# Mutating a nanobody against a MarR family regulator

The target was a MarR family winged helix-turn-helix transcriptional regulator from Sphingomonadales.

Target sequence: MNEQFTQQMASRLDSVSAKLVRVVRRDQGSDLISPPRLAALAAIVRAGPLSLSALAAAEQVRAPTMSRVVEELVQEGLVLRETVPADRRSVRISATDAGRSLLERAGKQRVGALTKRLDTLAESEKRALLRAVELLERLTRAG

Starting nanobody, numbered sequentially along the chain: EVQLVESGGGVVQPGGSLRLSCVASRIDDDDDVMAWYRQTPGNQRDWLATITDSGSGTYADSVKGRFTVSRDNAKNTVYLQMNSLRPEDTALYYCRDLLFLYWGQGTLVTVSS

Predicted complex (target, then binder):
């Protein structure tokens, strides 16, 4: 395989990956909870309790943008903002049980949408795709 | 294709109680995280309580100790039990599905002496 072949494969993989994300999102419906809210919620579930500034840094967004997302999540009962007793200027952000449950349900909905599309493939095509997925998992490991 | 229908509103005296219901007319769905809100004229809808699919509740400070959220998943129904009602609780009450972001039509609660 020459360098041109690998470059063409990389270009197609980049394009298909972006398209797959968009198509799955479309299948889930237009009124689904937004990706920025899901991303923030996932970060809070994984790393909370944490400060707004730590959350904004982790999600690579500006603090005012993250503040609006967090406020929306608070106004839905998915996240709590609590002052630290020892330092009332400090605010800690954590997920509620509802926030954890919603994140899990959103994940199941996404996998369900993918499953419906995968079910249109022949069994041999699914097996070939699985091998490609395994390779992609190796390529995306840190380190 | 999914609708949420609130019921159980009415007129009650201060100190009284009401139980609101929210029935989901879904065909084939799992139980979703659901929330209750209320709205007075000219104001945004205020969050009151959120209930997990398994029945665990989270509450706004303004209603803790007075309101309780519960559910009967066999009936696709979520409840808001409101105790020790005050005139300030007079509002249109809504339920909401938090995954798919749709609302019910609302049920009116009036607390008057």
């Amino acid at each position: 395989m020459n360098e041109q072949f690998t470059q063409q494969m990389a270009s197609r993989l980049d394009s298909v990956s972006a398209k797959l994300v968009r198509v799955v999102r479309r299948d889930q419906g237009s009124d689904l909870i937004s990706p920025p809210r899901l991303a923030a919620l996932a970060a809070i579930v994984r790393a909370g309790p944490l400060s707004l500034s730590a959350l904004a840094a982790a999600e690579q967004v500006r603090a005012p943008t993250m503040s609006r997302v967090v406020e929306e999540l608070v106004q839905e009962g998915l996240v709590l903002r609590e002052t630290v007793p020892a330092d009332r200027r400090s605010v800690r952000i954590s997920a509620t049980d509802a926030g954890r449950s919603l994140l899990e349900r959103a994940g199941k909905q996404r996998v369900g949408a993918l499953t419906k599309r995968l079910d249109t493939l022949a069994e041999s095509e699914k097996r070939a795709l699985l091998r490609a997925v395994e390779l992609l998992e190796r390529l995306t490991r840190a380190g | 294709e999914v609708q949420l229908v609130e019921s159980g509103g009415g007129v009650v005296q201060p100190g009284g109680s009401l139980r609101l219901s929210c029935v989901a007319s879904r065909i084939d769905d799992d139980d979703d995280v659901m929330a209750w809100y209320r709205q007075t004229p000219g104001n945004q809808r205020d969050w009151l309580a959120t209930i997990t699919d398994s029945g665990s509740g989270t509450y706004a400070d303004s209603v803790k100790g007075r309101f309780t959220v519960s559910r009967d998943n066999a009936k696709n129904t979520v409840y808001l039990q409101m105790n020790s009602l005050r005139p300030e609780d007079t509002a249109l009450y809504y339920c909401r599905d938090l995954l798919f972001l749709y609302w019910g039509q609302g049920t009116l609660v009036t607390v008057s002496s």

Nothing was measured: every structure and every effect on binding was predicted by a model.

## 1. D53S

Asp53, in the binder's CDR2, hydrogen-bonded to target Ser101. With D53S, the binder was predicted to bind more tightly, and this mutant became the template, the best design so far.

Ser53 made no steady contact, but the interface shifted. Salt bridges to target Arg105 formed from binder Asp29 and Asp97 in place of contacts from Asp30 and Asp32. Binder Asp31 paired with target Lys108, while binder Tyr37 lost a hydrogen bond. Removing a negative charge near target Asp97 may have helped.

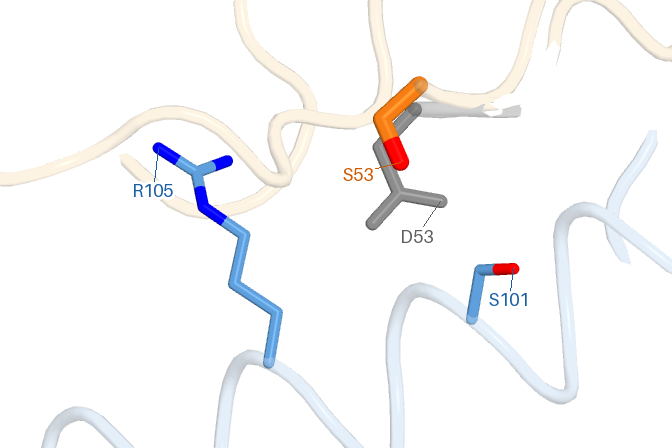
D53S beside Ser101 and Arg105, with the old side chain gray, the new one orange and target residues blue. Here and below, any dashes link polar atoms that lie close in one sampled model; the text counts only contacts that most of the models share.

## 2. S56P

Ser56 in CDR2 hydrogen-bonded to target Asp97. Predicted affinity fell with S56P, and the template stood. Pro56 held no steady contact, and binder Thr52 also left that aspartate. Proline's rigid ring may have distorted the loop.

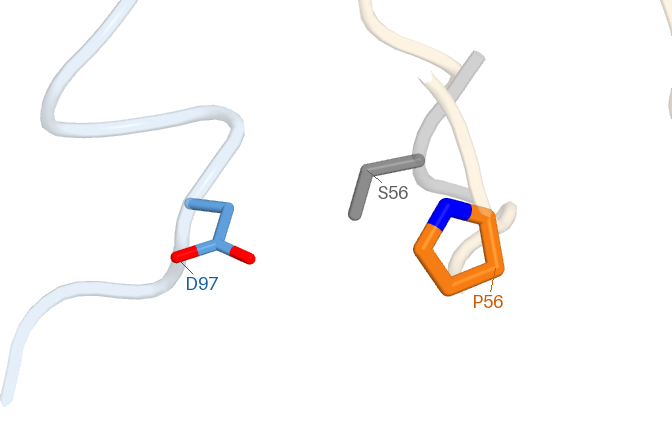
S56P beside target Asp97.

## 3. V33A+L101I

Val33 in CDR1 packed against target Ser101 and Leu102, and Leu101 in CDR3 against target Leu32. The prediction for this mutant was sharply down, and it was discarded. No reliable bound arrangement emerged, so contacts could not explain the loss or assign it to either mutation.

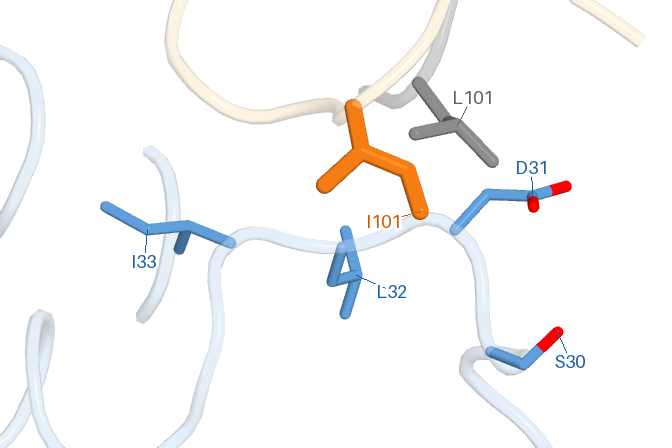
L101I beside target Ser30, Asp31, Leu32 and Ile33.

## 4. T52S+L101Q

Thr52 in CDR2 rested on target Asp97 and Ala98, while binder Leu101 touched target Leu32. With T52S+L101Q, modelled binding tightened, giving a new template.

Ser52 kept the packing and added a hydrogen bond to target Asp97. Gln101 lay against target Ile33 and hydrogen-bonded to Arg37, as leucine could not. Binder Ser53 now hydrogen-bonded to target Ser101, and binder Arg96 paired with target Glu76. Both new side chains found polar partners, so either could have driven the gain.

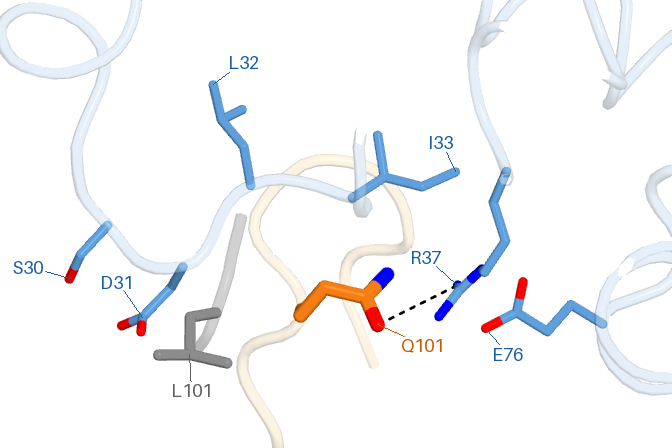
L101Q among target Ser30, Asp31, Leu32, Ile33, Arg37 and Glu76.

## 5. L98F

Leu98 in CDR3 packed against target Glu76 and Leu78. Computed affinity was compromised by L98F, which was not kept.

Phe98 traded target Leu78 for Leu102. Binder Asp30 engaged target Arg105, but binder Asp31 lost its bridge to Lys108 and Ser53 lost a hydrogen bond. The bulkier ring probably displaced the neighboring loops.

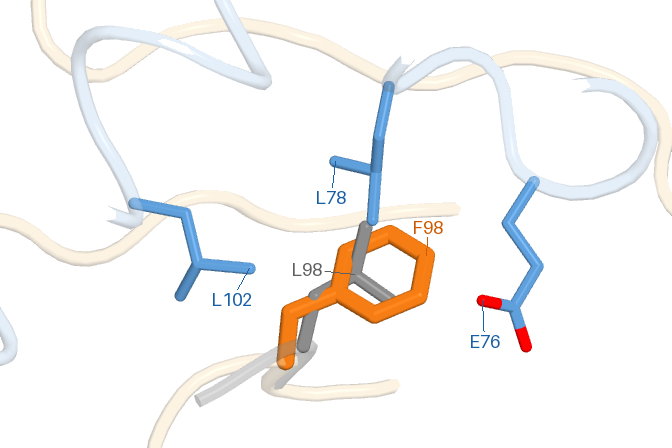
L98F among target Glu76, Leu78 and Leu102.

## 6. S56A+L99Y

Binder Ser56 now packed on target Asp97. Leu99 in CDR3 touched target Leu32, Leu102, Arg105 and Ala106, with a backbone-to-backbone hydrogen bond to Ile33. Predicted binding moved up, and the mutant became the template.

Ala56 touched the same aspartate. Tyr99 retained all of leucine's contacts, extended its packing to target Ile33 and Gln109, and hydrogen-bonded to Gln28. Binder Gln101 also settled against target Leu32. A long aromatic side chain with a polar tip seemed to suit this site, though the pair was tested together.

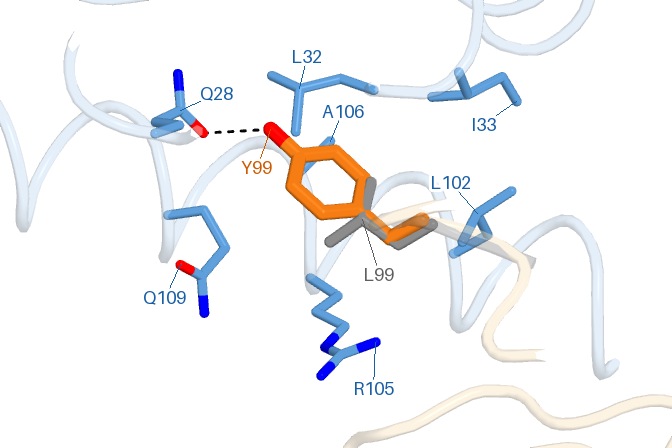
L99Y among target Gln28, Leu32, Ile33, Leu102, Arg105, Ala106 and Gln109.

## 7. Y99L+F100R

Binder Tyr99 reached across to target Gln28, and its neighbor Phe100 covered target Leu32, Arg105 and Gln109. With Y99L+F100R, the binder was expected to hold less tightly, so the template stayed.

Leu99 gave up tyrosine's added contacts. Arg100 placed a positive charge near target Arg105, whose salt bridge with binder Asp97 disappeared. Lost packing and repulsion were both plausible causes.

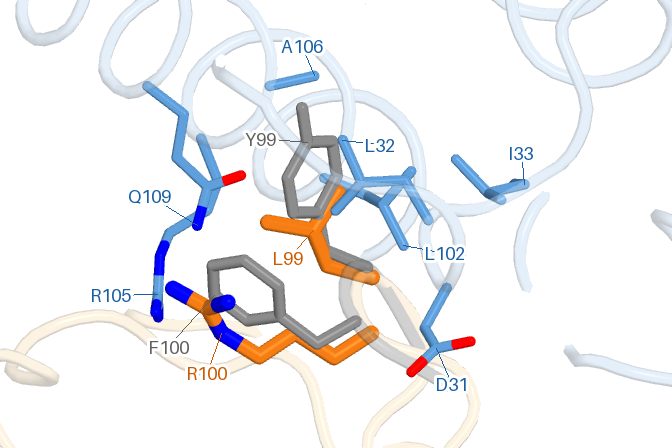
Y99L+F100R near target Asp31, Leu32, Ile33, Leu102, Arg105, Ala106 and Gln109.

## 8. S52D+L98F

Binder Ser52 hydrogen-bonded to target Asp97, and binder Leu98 touched target Leu78. Predicted affinity was severely compromised, and the pair was dropped.

The complex could not be modelled with confidence. L98F alone had already hurt an earlier template, and an aspartate facing target Asp97 may have added repulsion.

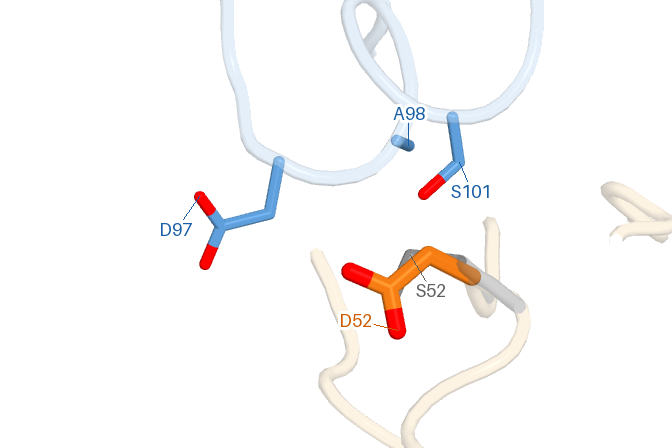
S52D beside target Asp97, Ala98 and Ser101.

## 9. D31Y+L98Y

Asp31 in CDR1 formed salt bridges with target Arg105 and Lys108, while binder Leu98 sat against target Leu78. Computed binding dropped steeply, and neither mutation was kept.

Tyr31 only grazed target Arg105. Tyr98 packed on target Glu76, Leu78 and Leu102 and hydrogen-bonded to the Glu76 backbone. The lost charge pairing, perhaps with crowding at binder position 98, apparently outweighed these additions.

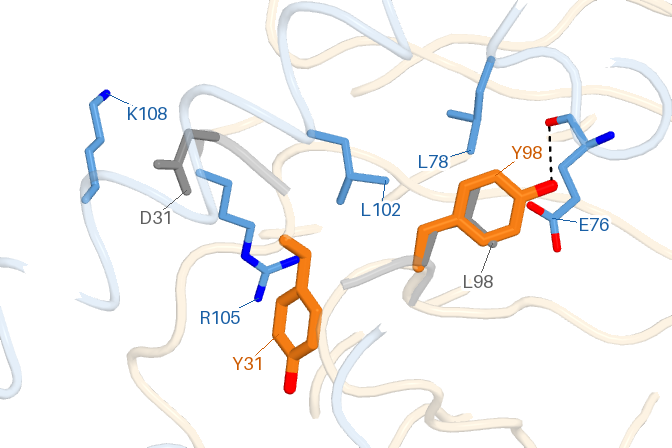
D31Y+L98Y near target Glu76, Leu78, Leu102, Arg105 and Lys108.

## 10. L98Y+Q101N

Binder Leu98 touched target Leu78, and binder Gln101 lay along target Asp31, Leu32 and Ile33. With L98Y+Q101N, predicted binding weakened, leaving the template in place.

Tyr98 again made its extra contacts, but the shorter Asn101 scarcely reached target Asp31. Lost reach could explain the decline, although an aromatic residue at binder position 98 had now accompanied several losses.

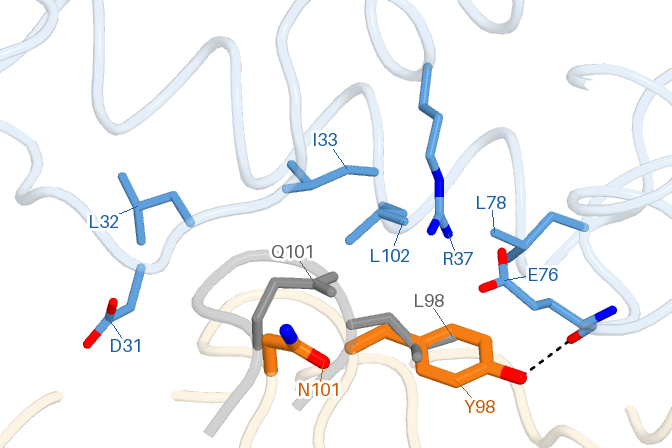
L98Y+Q101N near target Asp31, Leu32, Ile33, Arg37, Glu76, Leu78 and Leu102.

## 11. Y99L

Binder Tyr99 hydrogen-bonded to target Gln28 and packed from Leu32 across to Gln109. Modelled affinity was reduced by Y99L, so tyrosine stayed.

Leu99 preserved the backbone hydrogen bond but lost Gln28 and the packing on target Ile33 and Gln109. Binder Gln101 also left target Leu32. This reversion isolated tyrosine's contribution, suggesting that it had supplied much of the gain in mutant 6.

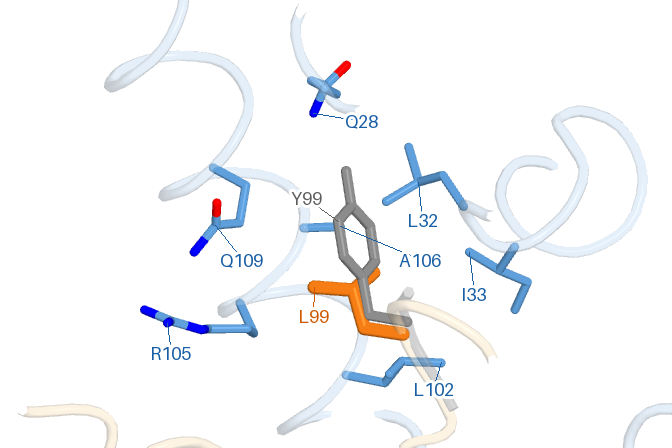
Y99L among target Gln28, Leu32, Ile33, Leu102, Arg105, Ala106 and Gln109.

## 12. D31E+Y99I

Binder Asp31 bridged target Arg105 and Lys108, and binder Tyr99 spanned the site between target Leu32 and Leu102. The prediction went far down, and the mutant was set aside.

Glu31 kept the charge yet lost both salt bridges, suggesting that length mattered too. Ile99 touched only target Leu102 and Arg105 and lacked the backbone hydrogen bond to Ile33, perhaps because it branches so close to the main chain. Their separate costs remained unknown.

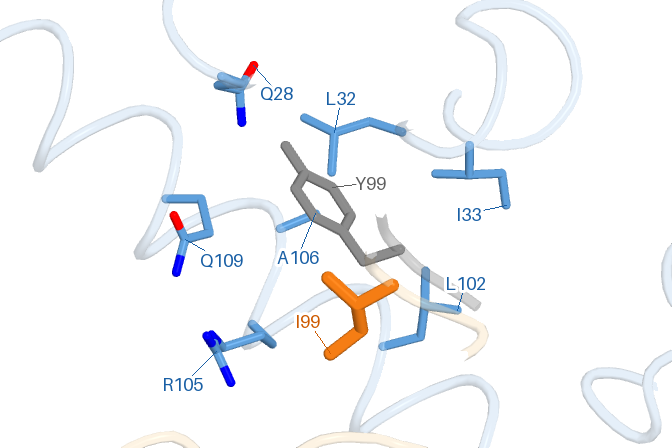
Y99I among target Gln28, Leu32, Ile33, Leu102, Arg105, Ala106 and Gln109.

## 13. T50L

Thr50 in CDR2 hydrogen-bonded to the backbone of target Glu76. With T50L, the binder was predicted to bind much less tightly, and threonine was retained.

Leu50 packed on target Gly77 and Ala98, while binder Val33 lost its contact with Ala98. A larger side chain without a hydroxyl probably both crowded the site and left a backbone group unpaired.

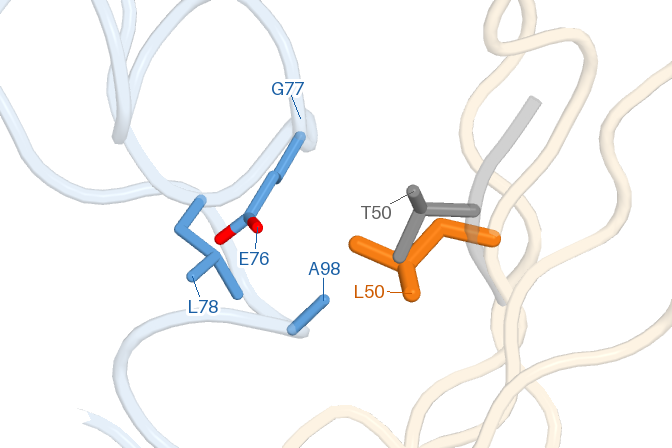
T50L among target Glu76, Gly77, Leu78 and Ala98.

## 14. D32E

Asp32 in CDR1 only brushed target Arg105. Expected affinity was essentially unaltered by D32E, and the template was unchanged.

Glu32 packed against that arginine, and binder Asp29 formed a salt bridge with it. Because binder Asp31 and Asp97 already served Arg105, further partners may have had little to add.

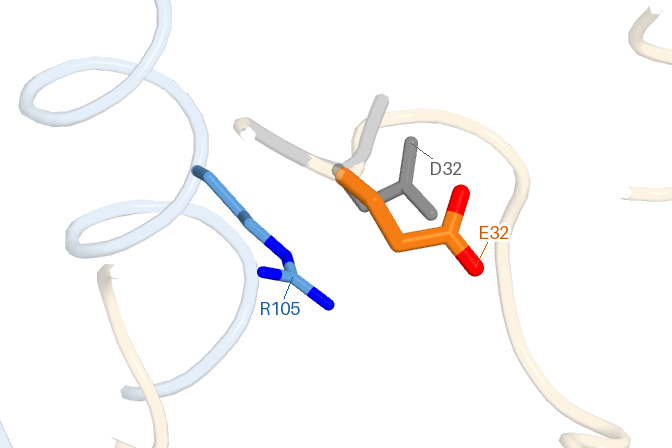
D32E beside target Arg105.

## 15. D32K+V33L

Binder Asp32 lay at the fringe of target Arg105, and binder Val33 packed on target Ala98, Ser101 and Leu102. Predicted binding fell sharply, and the pair was discarded.

The mutated residues kept the same partners, although binder Leu98 lost target Leu78. Contacts alone hardly explained so large a drop. Lysine may have been repelled by Arg105, or leucine may have overfilled valine's space.

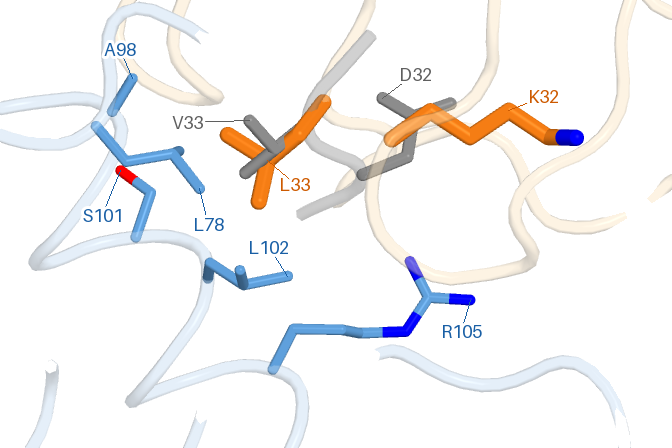
D32K+V33L near target Leu78, Ala98, Ser101, Leu102 and Arg105.

## 16. D32E+D97Y

Binder Asp32 made marginal contact with target Arg105, whereas Asp97 in CDR3 formed a salt bridge with it. With D32E+D97Y, computed binding was weaker, and the template held.

Tyr97 found no steady partner, while binder Glu32 and Asp29 both paired with Arg105. Since D32E alone had been neutral, D97Y was the likely cause. Salt bridges from CDR1 apparently could not replace the one from CDR3.

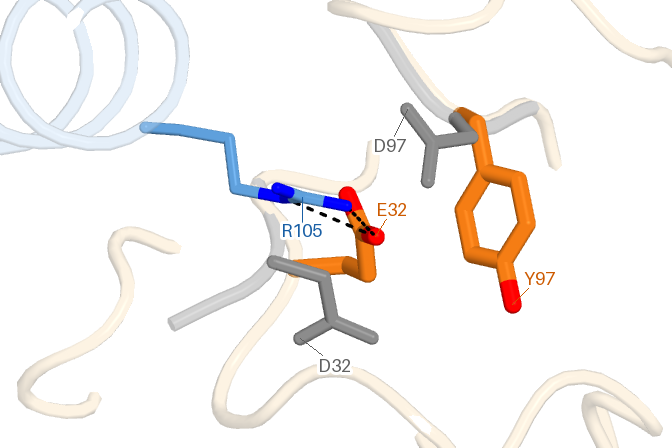
D32E+D97Y beside target Arg105.

## What the target wants from a binder

The best design was mutant 6, carrying T52S+D53S+S56A+L99Y+L101Q, and it was predicted to bind far better than the starting nanobody.

Final sequence: EVQLVESGGGVVQPGGSLRLSCVASRIDDDDDVMAWYRQTPGNQRDWLATISSSGAGTYADSVKGRFTVSRDNAKNTVYLQMNSLRPEDTALYYCRDLYFQYWGQGTLVTVSS

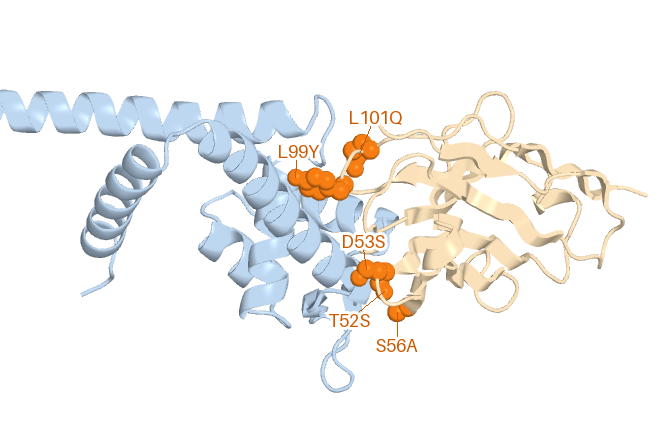
The final complex, with the target pale blue, the binder pale orange and the side chains that differ from the start as orange spheres.

In CDR3, the predictions favored tyrosine at 99, packing between target Leu32 and Leu102 while hydrogen-bonding to Gln28. The best design flanked it with Leu98, Phe100 and Gln101, the last long enough to lie along the target's Asp31–Ile33 loop. Aspartates at binder positions 31 and 97 were favored opposite target Arg105, with binder Asp31 also reaching Lys108.

In CDR2, the predictions favored small, uncharged residues: Thr50 for the target Glu76 backbone, and Ser52, Ser53 and Ala56 facing target Asp97 and Ser101. Binder Val33 packed against the same helix, while binder Trp47 and Arg96 engaged target Glu76.

The predictions argued against leucine at binder position 50, proline at 56, aromatics at 98 and smaller aliphatics at 99. On the weaker evidence of paired mutations, they also discouraged resizing Val33, positive charge near target Arg105 and negative charge near target Asp97.